A tyrosine stood out on the helical face of the target, a HEAT repeat protein from Stratiformator vulcanicus. Its ring lay beside a tryptophan, with arginines to one side and a stretch rich in glutamate to the other. A 63-residue minibinder was modelled against this site.

Target sequence: MGETQRPDPQAGSKRIMQLRGEVPTEADRARVDLAGLCRASADPDETRREQAVATIENLGTPQPEAVPVLTPLIGPDEPADSVYWAVTLLGRLGDACPDDAAEAVASALSKTYSMHVRQRAAWALGKIGIRSDSIRESVAAAAKAADSRLARLAERAIDQG

Starting binder: SLKEYKKEAAELIKEARKKGVPLEDIEFEINKFKADFKKAEDPYQSKLKIKRLIRKLKELLAQ

In silico complex, binder last:
């Protein structure tokens, strides 16, 4: 069962390719498409941004094979919207998210990121779980933030532990 | 201004229906907007969805 949105007049992908065995799997295309989609969410062209975001909104939980593609998108030099969606997709993995990706998500709590990215990182860690003492320290600092939404999300992530 | 976007979207939907603008192609988005009206857990995502709906409504109203 594919988690992505299926056959519509919209730009969704069909599942027929899965039946042939010769074409890239859904996971392979999702991995490649996910990096492109995250970057397109920050594209200067409004139509490209909107299409990318709508696609990501409908993807559901990515396959774990997407982690090596998503994790490098988290960085202070990356566009905020690209980081936001990479963090979102890693958060959707929940407890299936590996520890190194969880560290990357936690790094997005840093004050170097826009507030909507920091808030999303806190949300994602609530889904992923607190995986290390280093992450726990970062989340605890966020729970003391002046921004009330960030603080609440960070507190929620701690309570999930 | 998520509240302002929600108000604008609601007004545009009413205007489009009153004028008989065909809305079939975006009916799913309209229904989701109505269903999610009070459930904005991530204001940033909510804002993006509503802005997209507003843009589509304005295009349909303008021809």
């Amino acid at each position: 069962m594919g988690e992505t949105q299926r056959p519509d007049p919209q730009a969704g992908s069909k599942r027929i390719m899965q039946l042939r065995g010769e074409v890239p799997t859904e996971a392979d295309r999702a991995r490649v498409d996910l990096a492109g989609l995250c970057r397109a969410s920050a594209d200067p062209d409004e139509t490209r941004r909107e299409q990318a975001v709508a696609t990501i909104e409908n993807l559901g939980t990515p396959q774990p094979e997407a982690v090596p593609v998503l994790t490098p998108l988290i960085g202070p030099d990356e566009p905020a919207d690209s980081v936001y969606w990479a963090v979102t997709l890693l958060g959707r993995l929940g407890d299936a998210c590996p520890d190194d990706a969880a560290e990357a998500v936690a790094s997005a709590l840093s004050k170097t990121y826009s507030m909507h990215v920091r808030q999303r990182a806190a949300w994602a860690l609530g889904k992923i779980g607190i995986r290390s003492d280093s992450i726990r320290e970062s989340v605890a600092a966020a729970a003391k933030a002046a921004d009330s939404r960030l603080a609440r999300l960070a507190e929620r992530a701690i309570d999930q532990g | 201004s998520l509240k302002e976007y929600k108000k604008e979207a609601a007004e545009l939907i009413k205007e489009a229906r009153k004028k008989g603008v065909p809305l079939e192609d975006i009916e799913f988005e309209i229904n989701k907007f109505k269903a999610d009206f009070k459930k904005a857990e991530d204001p940033y995502q909510s804002k993006l969805k509503i802005k997209r709906l507003i843009r589509k409504l304005k295009e349909l109203l303008a021809q």

That tyrosine was the target's Y84. The binder met it and its neighbours with its third helix and the preceding loop, while positive side chains farther along the helix faced the target's E50 and E57. Every structure and outcome here was computed, and no binding was measured. Each trial was compared with the working design, the best found up to that point.

## Trial 1: D42->Y and Q45->V

With D42->Y and Q45->V applied, binding was predicted to weaken greatly. The binder's D42 and Q45 had both hydrogen-bonded to the target's Y84, and D42 had also formed a salt bridge with its R120. Tyrosine lacks the charge and valine the polar tip. The variant had no reliable placement, and the loss could not be divided between the mutations.

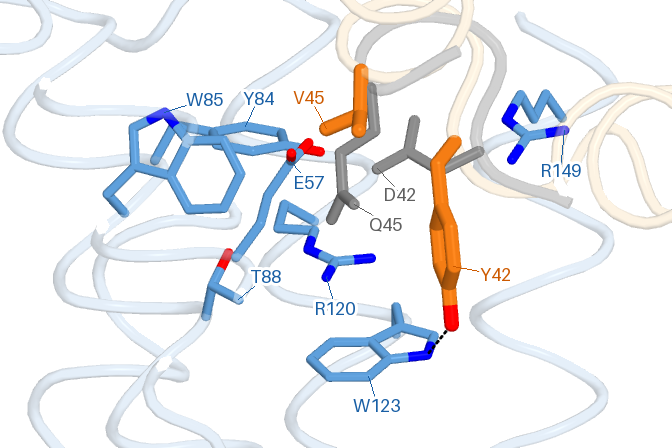
Q45->V and D42->Y near the target's Y84, W85 and R120, with old side chains in gray, new ones in orange and target residues in blue. Each close-up shows one of several predicted models, with close polar atoms joined by dashes; the description keeps to bonds found in a majority of the models.

## Trial 2: D42->Y

The modelled interaction between the target and the D42->Y variant suffered severely. This mutation was therefore enough by itself to leave the binder without a credible position. A small carboxylate can serve the target's Y84 and R120 together, which a bulky, neutral ring probably could not.

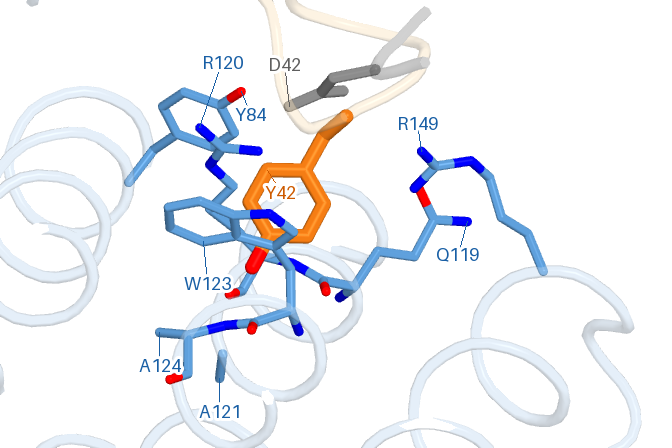
D42->Y, overlaid on the earlier pose, near the target's Y84, R120 and R149.

## Trial 3: R52->Y and R55->Q

The variant with R52->Y and R55->Q seemed, by prediction, to bind far less strongly than the working design. Both binder arginines had rested against the target's E50, with R52 forming a salt bridge to E57 and R55 to E50 itself. No dependable complex emerged, plausibly because the acidic patch had lost these partners, though neither mutation was isolated.

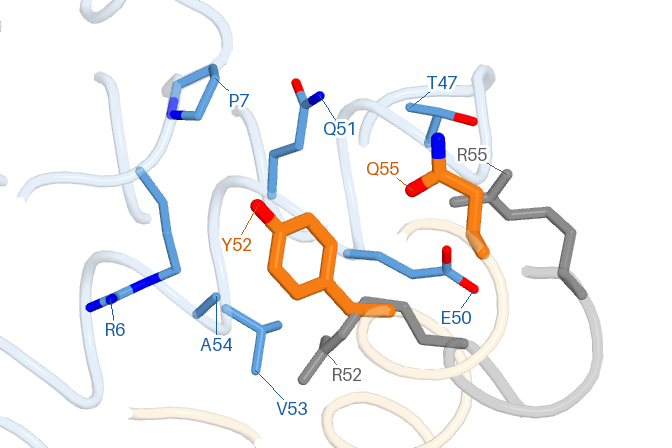
R52->Y and R55->Q near the target's T47, E50 and V53.

## Trial 4: P43->K and R52->K

The variant with P43->K and R52->K was expected to bind much less avidly than the working design. The binder's P43 had lain against the target's R149, so a lysine there could bring like charges together. At position 52, lysine kept the charge but changed its shape. Either might have contributed, and the docking was too uncertain to tell.

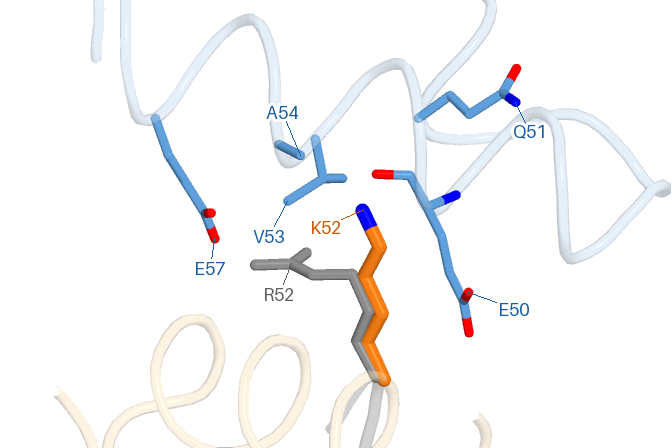
R52->K, overlaid on the earlier pose, near the target's E50, V53 and E57.

## Trial 5: Q45->N

Q45->N was modelled next, and it appeared to impair binding severely. The binder's glutamine had hydrogen-bonded to the target's Y84 while leaning on both Y84 and W85. Asparagine carries the same amide on a chain one carbon shorter, yet gave no trustworthy pose. Reach apparently mattered as well as chemistry.

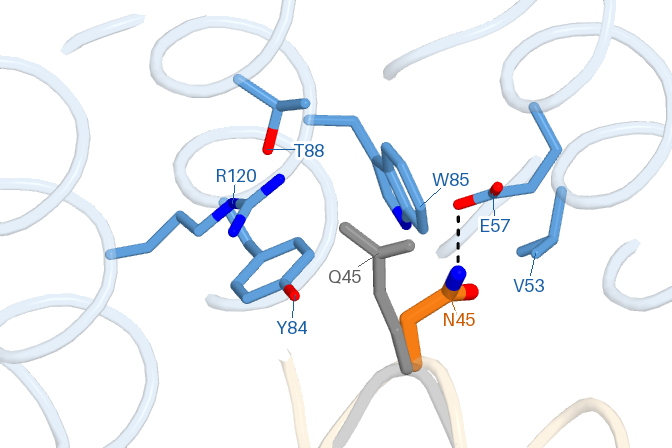
Q45->N beside the target's Y84 and W85.

## Trial 6: L48->F

With L48->F applied, predicted binding persisted essentially unchanged. The binder's leucine had touched the target's V53, and the larger ring reached E50 as well. The binder's D42 gained packing against Y84, and its Y44 against D81 and W85, but R52 and R55 stopped packing on E50. These shifts may have cancelled, and the starting sequence remained the working design.

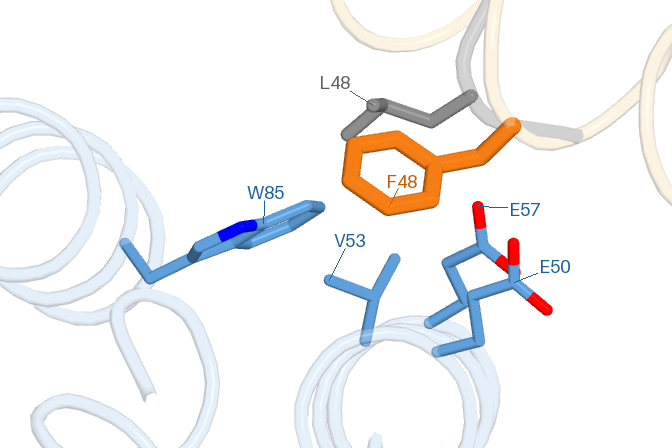
L48->F near the target's E50, V53 and W85.

## Trial 7: R55->E

The computed interaction between the target and the R55->E variant deteriorated sharply. The mutation put a negative charge where arginine had paired with the target's E50, close to E46. Repulsion was the likely cause, although the model offered no firm arrangement in which to see it.

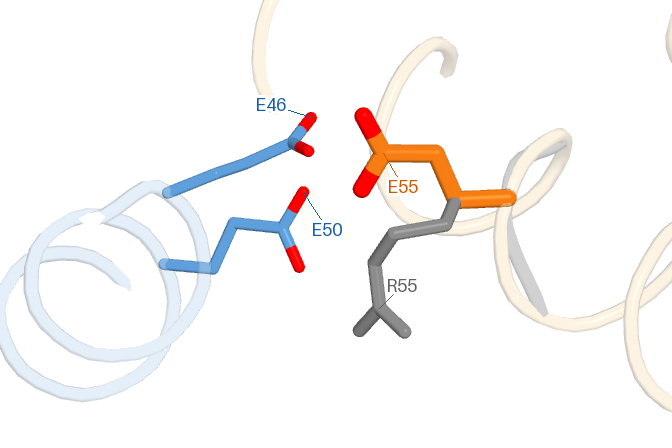
R55->E, overlaid on the earlier pose, near the target's E46 and E50.

## Trial 8: R52->K

In the prediction, the R52->K variant seemed to bind far more weakly than the working design. Its placement was unreliable even with the binder's P43 intact, so charge alone was insufficient. Arginine's longer reach and flat guanidinium group may have let it lie along the target's E50 while pairing with E57.

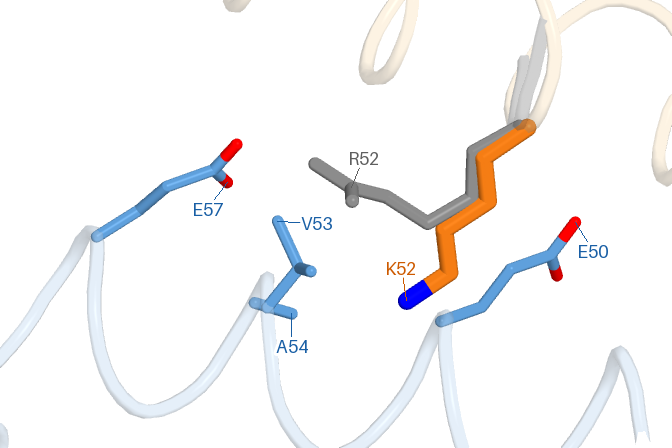
R52->K, overlaid on the earlier pose, beside the target's E50, A54 and E57.

## Trial 9: D42->V

The D42->V variant was likely, according to the model, to bind far less avidly than the working design. Valine is near aspartate in size, but its side chain can neither hydrogen-bond to the target's Y84 nor pair with R120. Like tyrosine, it yielded no settled complex, which pointed to the missing carboxylate more than to bulk.

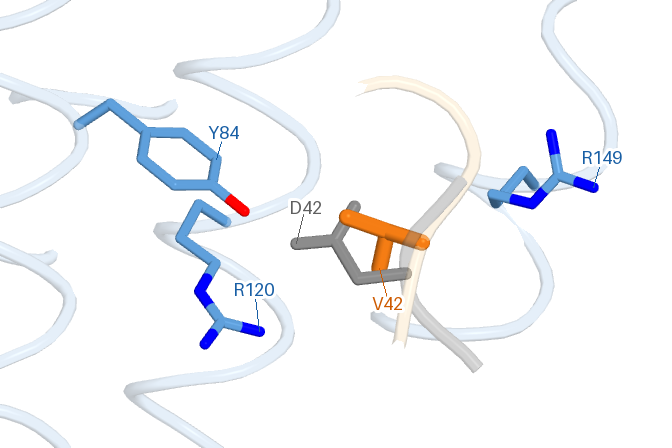
D42->V among the target's Y84, R120 and R149.

## Trial 10: Q45->R

Here the mutation was Q45->R, and it appeared to damage predicted binding heavily. A longer, charged side chain replaced the amide at the target's Y84 and W85, not far from its positive R120, and no convincing pose resulted. Taken with asparagine, this suggested a niche closely fitted to glutamine.

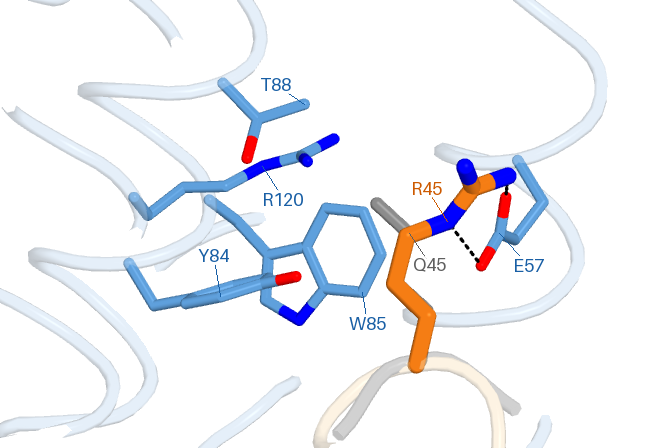
Q45->R near the target's Y84, W85 and R120.

## Trial 11: D42->R and Y44->F

With D42->R and Y44->F applied, binding was expected to weaken drastically. The first mutation reversed the charge facing the target's R120. The second removed the hydroxyl that had bonded to its D81, while keeping the ring that had lain against Y84 and H116. The complex was poorly defined, and since other D42 replacements had done as much alone, the hydroxyl's value stayed unknown.

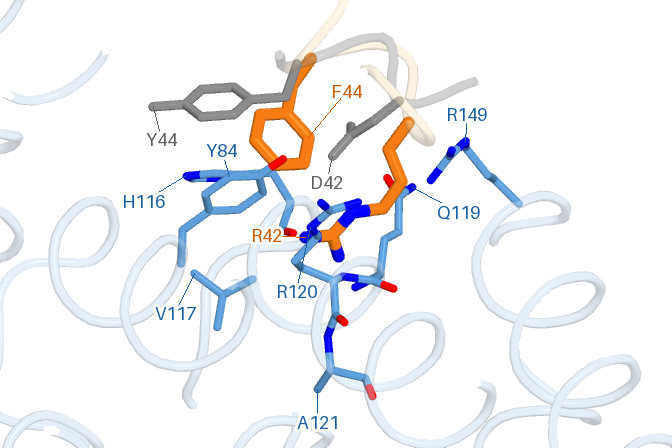
Y44->F and D42->R, overlaid on the earlier pose, near the target's Y84, H116 and R120.

## Trial 12: Q45->H and R52->D

The predicted interaction suffered badly in the variant with Q45->H and R52->D. A rigid ring replaced the flexible amide at the target's Y84, and an acid replaced the partner of its E57. The binder found no reliable seat. Both positions had already proved sensitive, so neither mutation could be singled out.

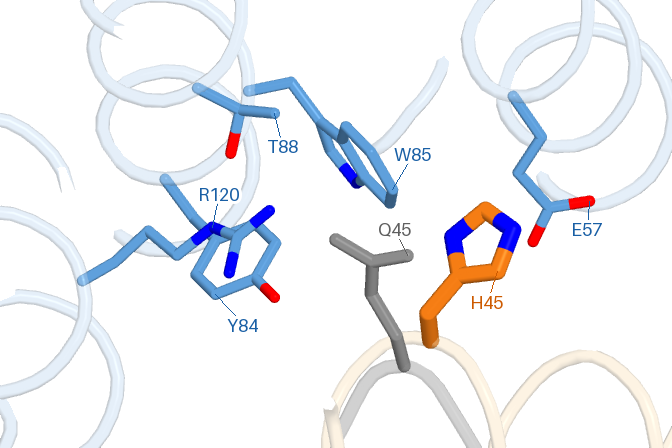
Q45->H, overlaid on the earlier pose, near the target's Y84 and W85.

## Trial 13: F28->Y and L48->F

The variant with F28->Y and L48->F seemed, in the model, to bind far more strongly than the working design. F48 again spanned the target's E50 and V53, while the binder's D42 packed on Y84 and its Y44 on D81. The binder's E41 exchanged a backbone hydrogen bond to R149 for a salt bridge with R120, and R52 lost its bridge to E57.

Because L48->F alone had changed little, F28->Y evidently mattered, at least in combination. Yet position 28, in the binder's second helix, made no lasting contact with the target before or after, so the contacts did not explain its role. Both mutations entered the working design.

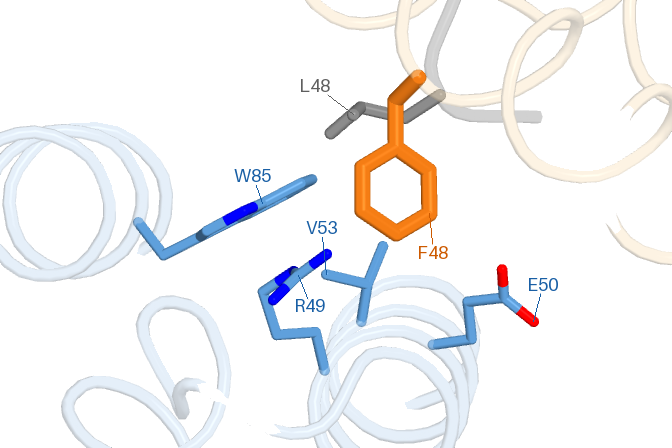
L48->F near the target's R49, E50, V53 and W85.

## Trial 14: R55->H

The R55->H variant was predicted to bind more avidly than the working design. Arginine had packed against the target's E46 and E50 and formed a salt bridge with E50. Histidine kept that packing, added T47 and hydrogen-bonded to E50, while the binder's R52 regained its bridge to E57. A compact polar ring apparently fitted well enough to make a full positive charge unnecessary. The mutation was carried forward.

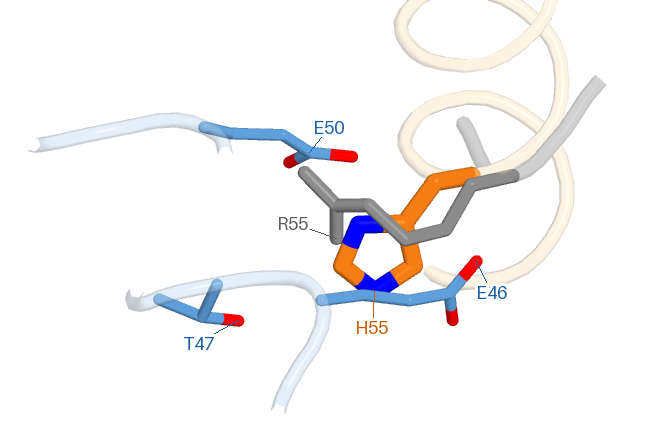
R55->H beside the target's E46, T47 and E50.

## Trial 15: E41->W and Q45->L

E41->W and Q45->L were modelled together and appeared to impair binding. The binder's E41 had paired with the target's R120, whereas tryptophan found no steady partner. L45 lay against the target's E46, T47 and E50, away from glutamine's place at Y84 and W85, because the binder had adopted a different pose. The lost polar links may jointly have fixed its orientation.

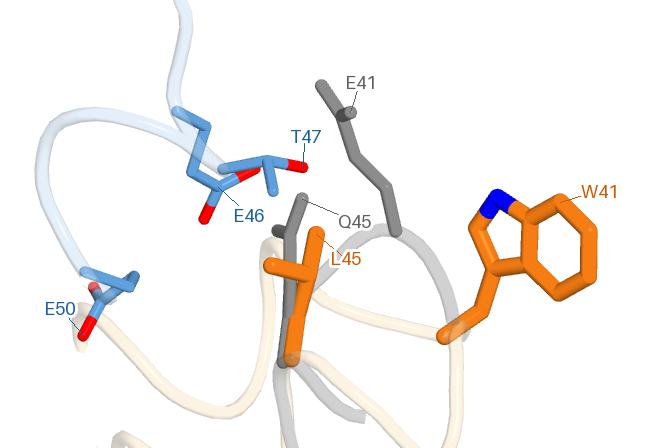
Q45->L and E41->W with the target's E46, T47 and E50, the earlier binder overlaid on the new pose.

## Trial 16: F48->M and H55->L

With F48->M and H55->L applied, computed binding weakened greatly. Methionine removed the flat ring lying on the target's E50 and V53, and leucine could not reproduce histidine's hydrogen bond to E50. The pose became uncertain, and the two effects could not be separated.

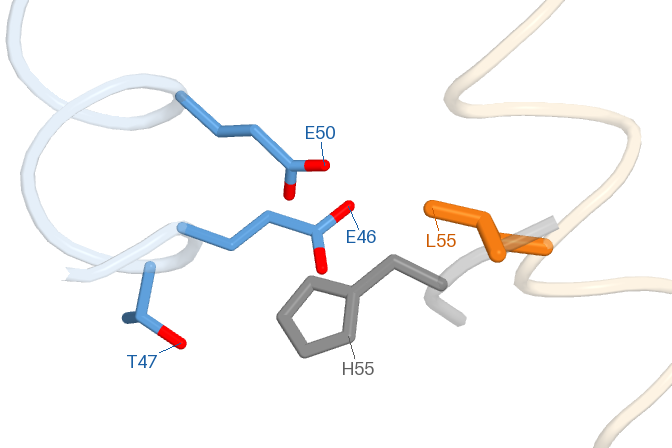
H55->L near the target's E46, T47 and E50.

## Trial 17: F48->K

The modelled interaction between the target and the F48->K variant suffered greatly. Lysine left the target's E50 and V53 and only grazed D81. The binder's R52 switched its salt bridge from E57 to E50, H55 moved its hydrogen bond from E50 to E46, and Y44 stopped packing on D81. Despite the nearby acids, position 48 seemed to need a nonpolar surface.

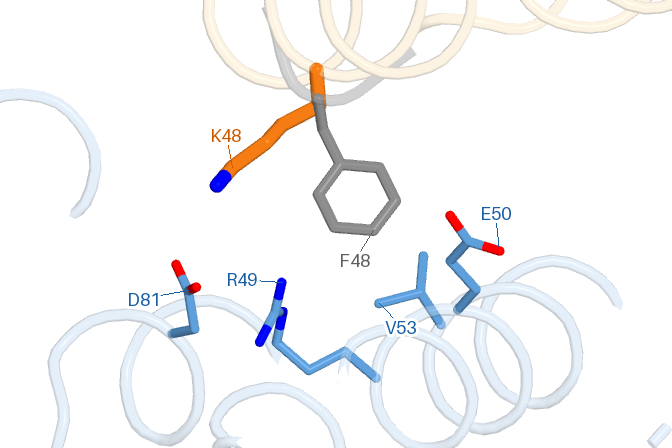
F48->K near the target's E50, V53 and D81.

## The design and the site

The best design came from trial 14 and carried F28->Y, L48->F and R55->H. It was predicted to bind far better than the start, with a confidently modelled interface.

Final binder: SLKEYKKEAAELIKEARKKGVPLEDIEYEINKFKADFKKAEDPYQSKFKIKRLIHKLKELLAQ

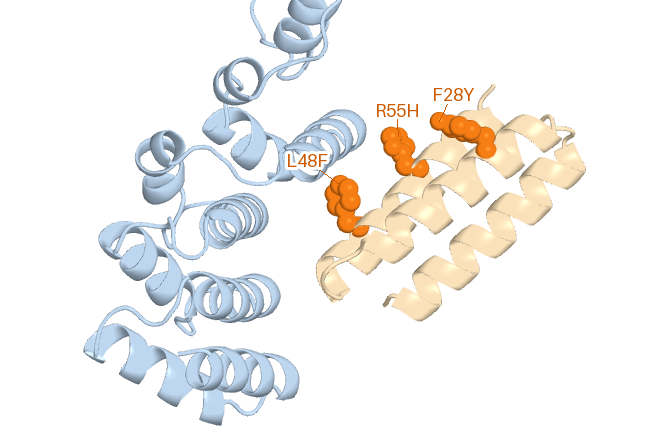
The final complex, with the target in pale blue, the binder in pale orange and the side chains that differ from the start as orange spheres.

The predictions favored aspartate at binder position 42, linking the target's Y84 and R120, and glutamine at 45, bonding to Y84 beside W85. Along the acidic stretch they favored arginine at 52 for E57, histidine at 55 for E50, and a hydrophobic residue at 48 over V53, best phenylalanine accompanied by Y28. The binder's E41, P43, Y44 and K49 completed the interface at R120, R149, D81 and E57 respectively, though none was tested alone.

The predictions argued against removing the carboxylate at 42, putting an acid at 55 or placing lysine at 48. They also discouraged the seemingly mild Q45->N and R52->K, suggesting that this site selected for length and shape as well as polarity and charge.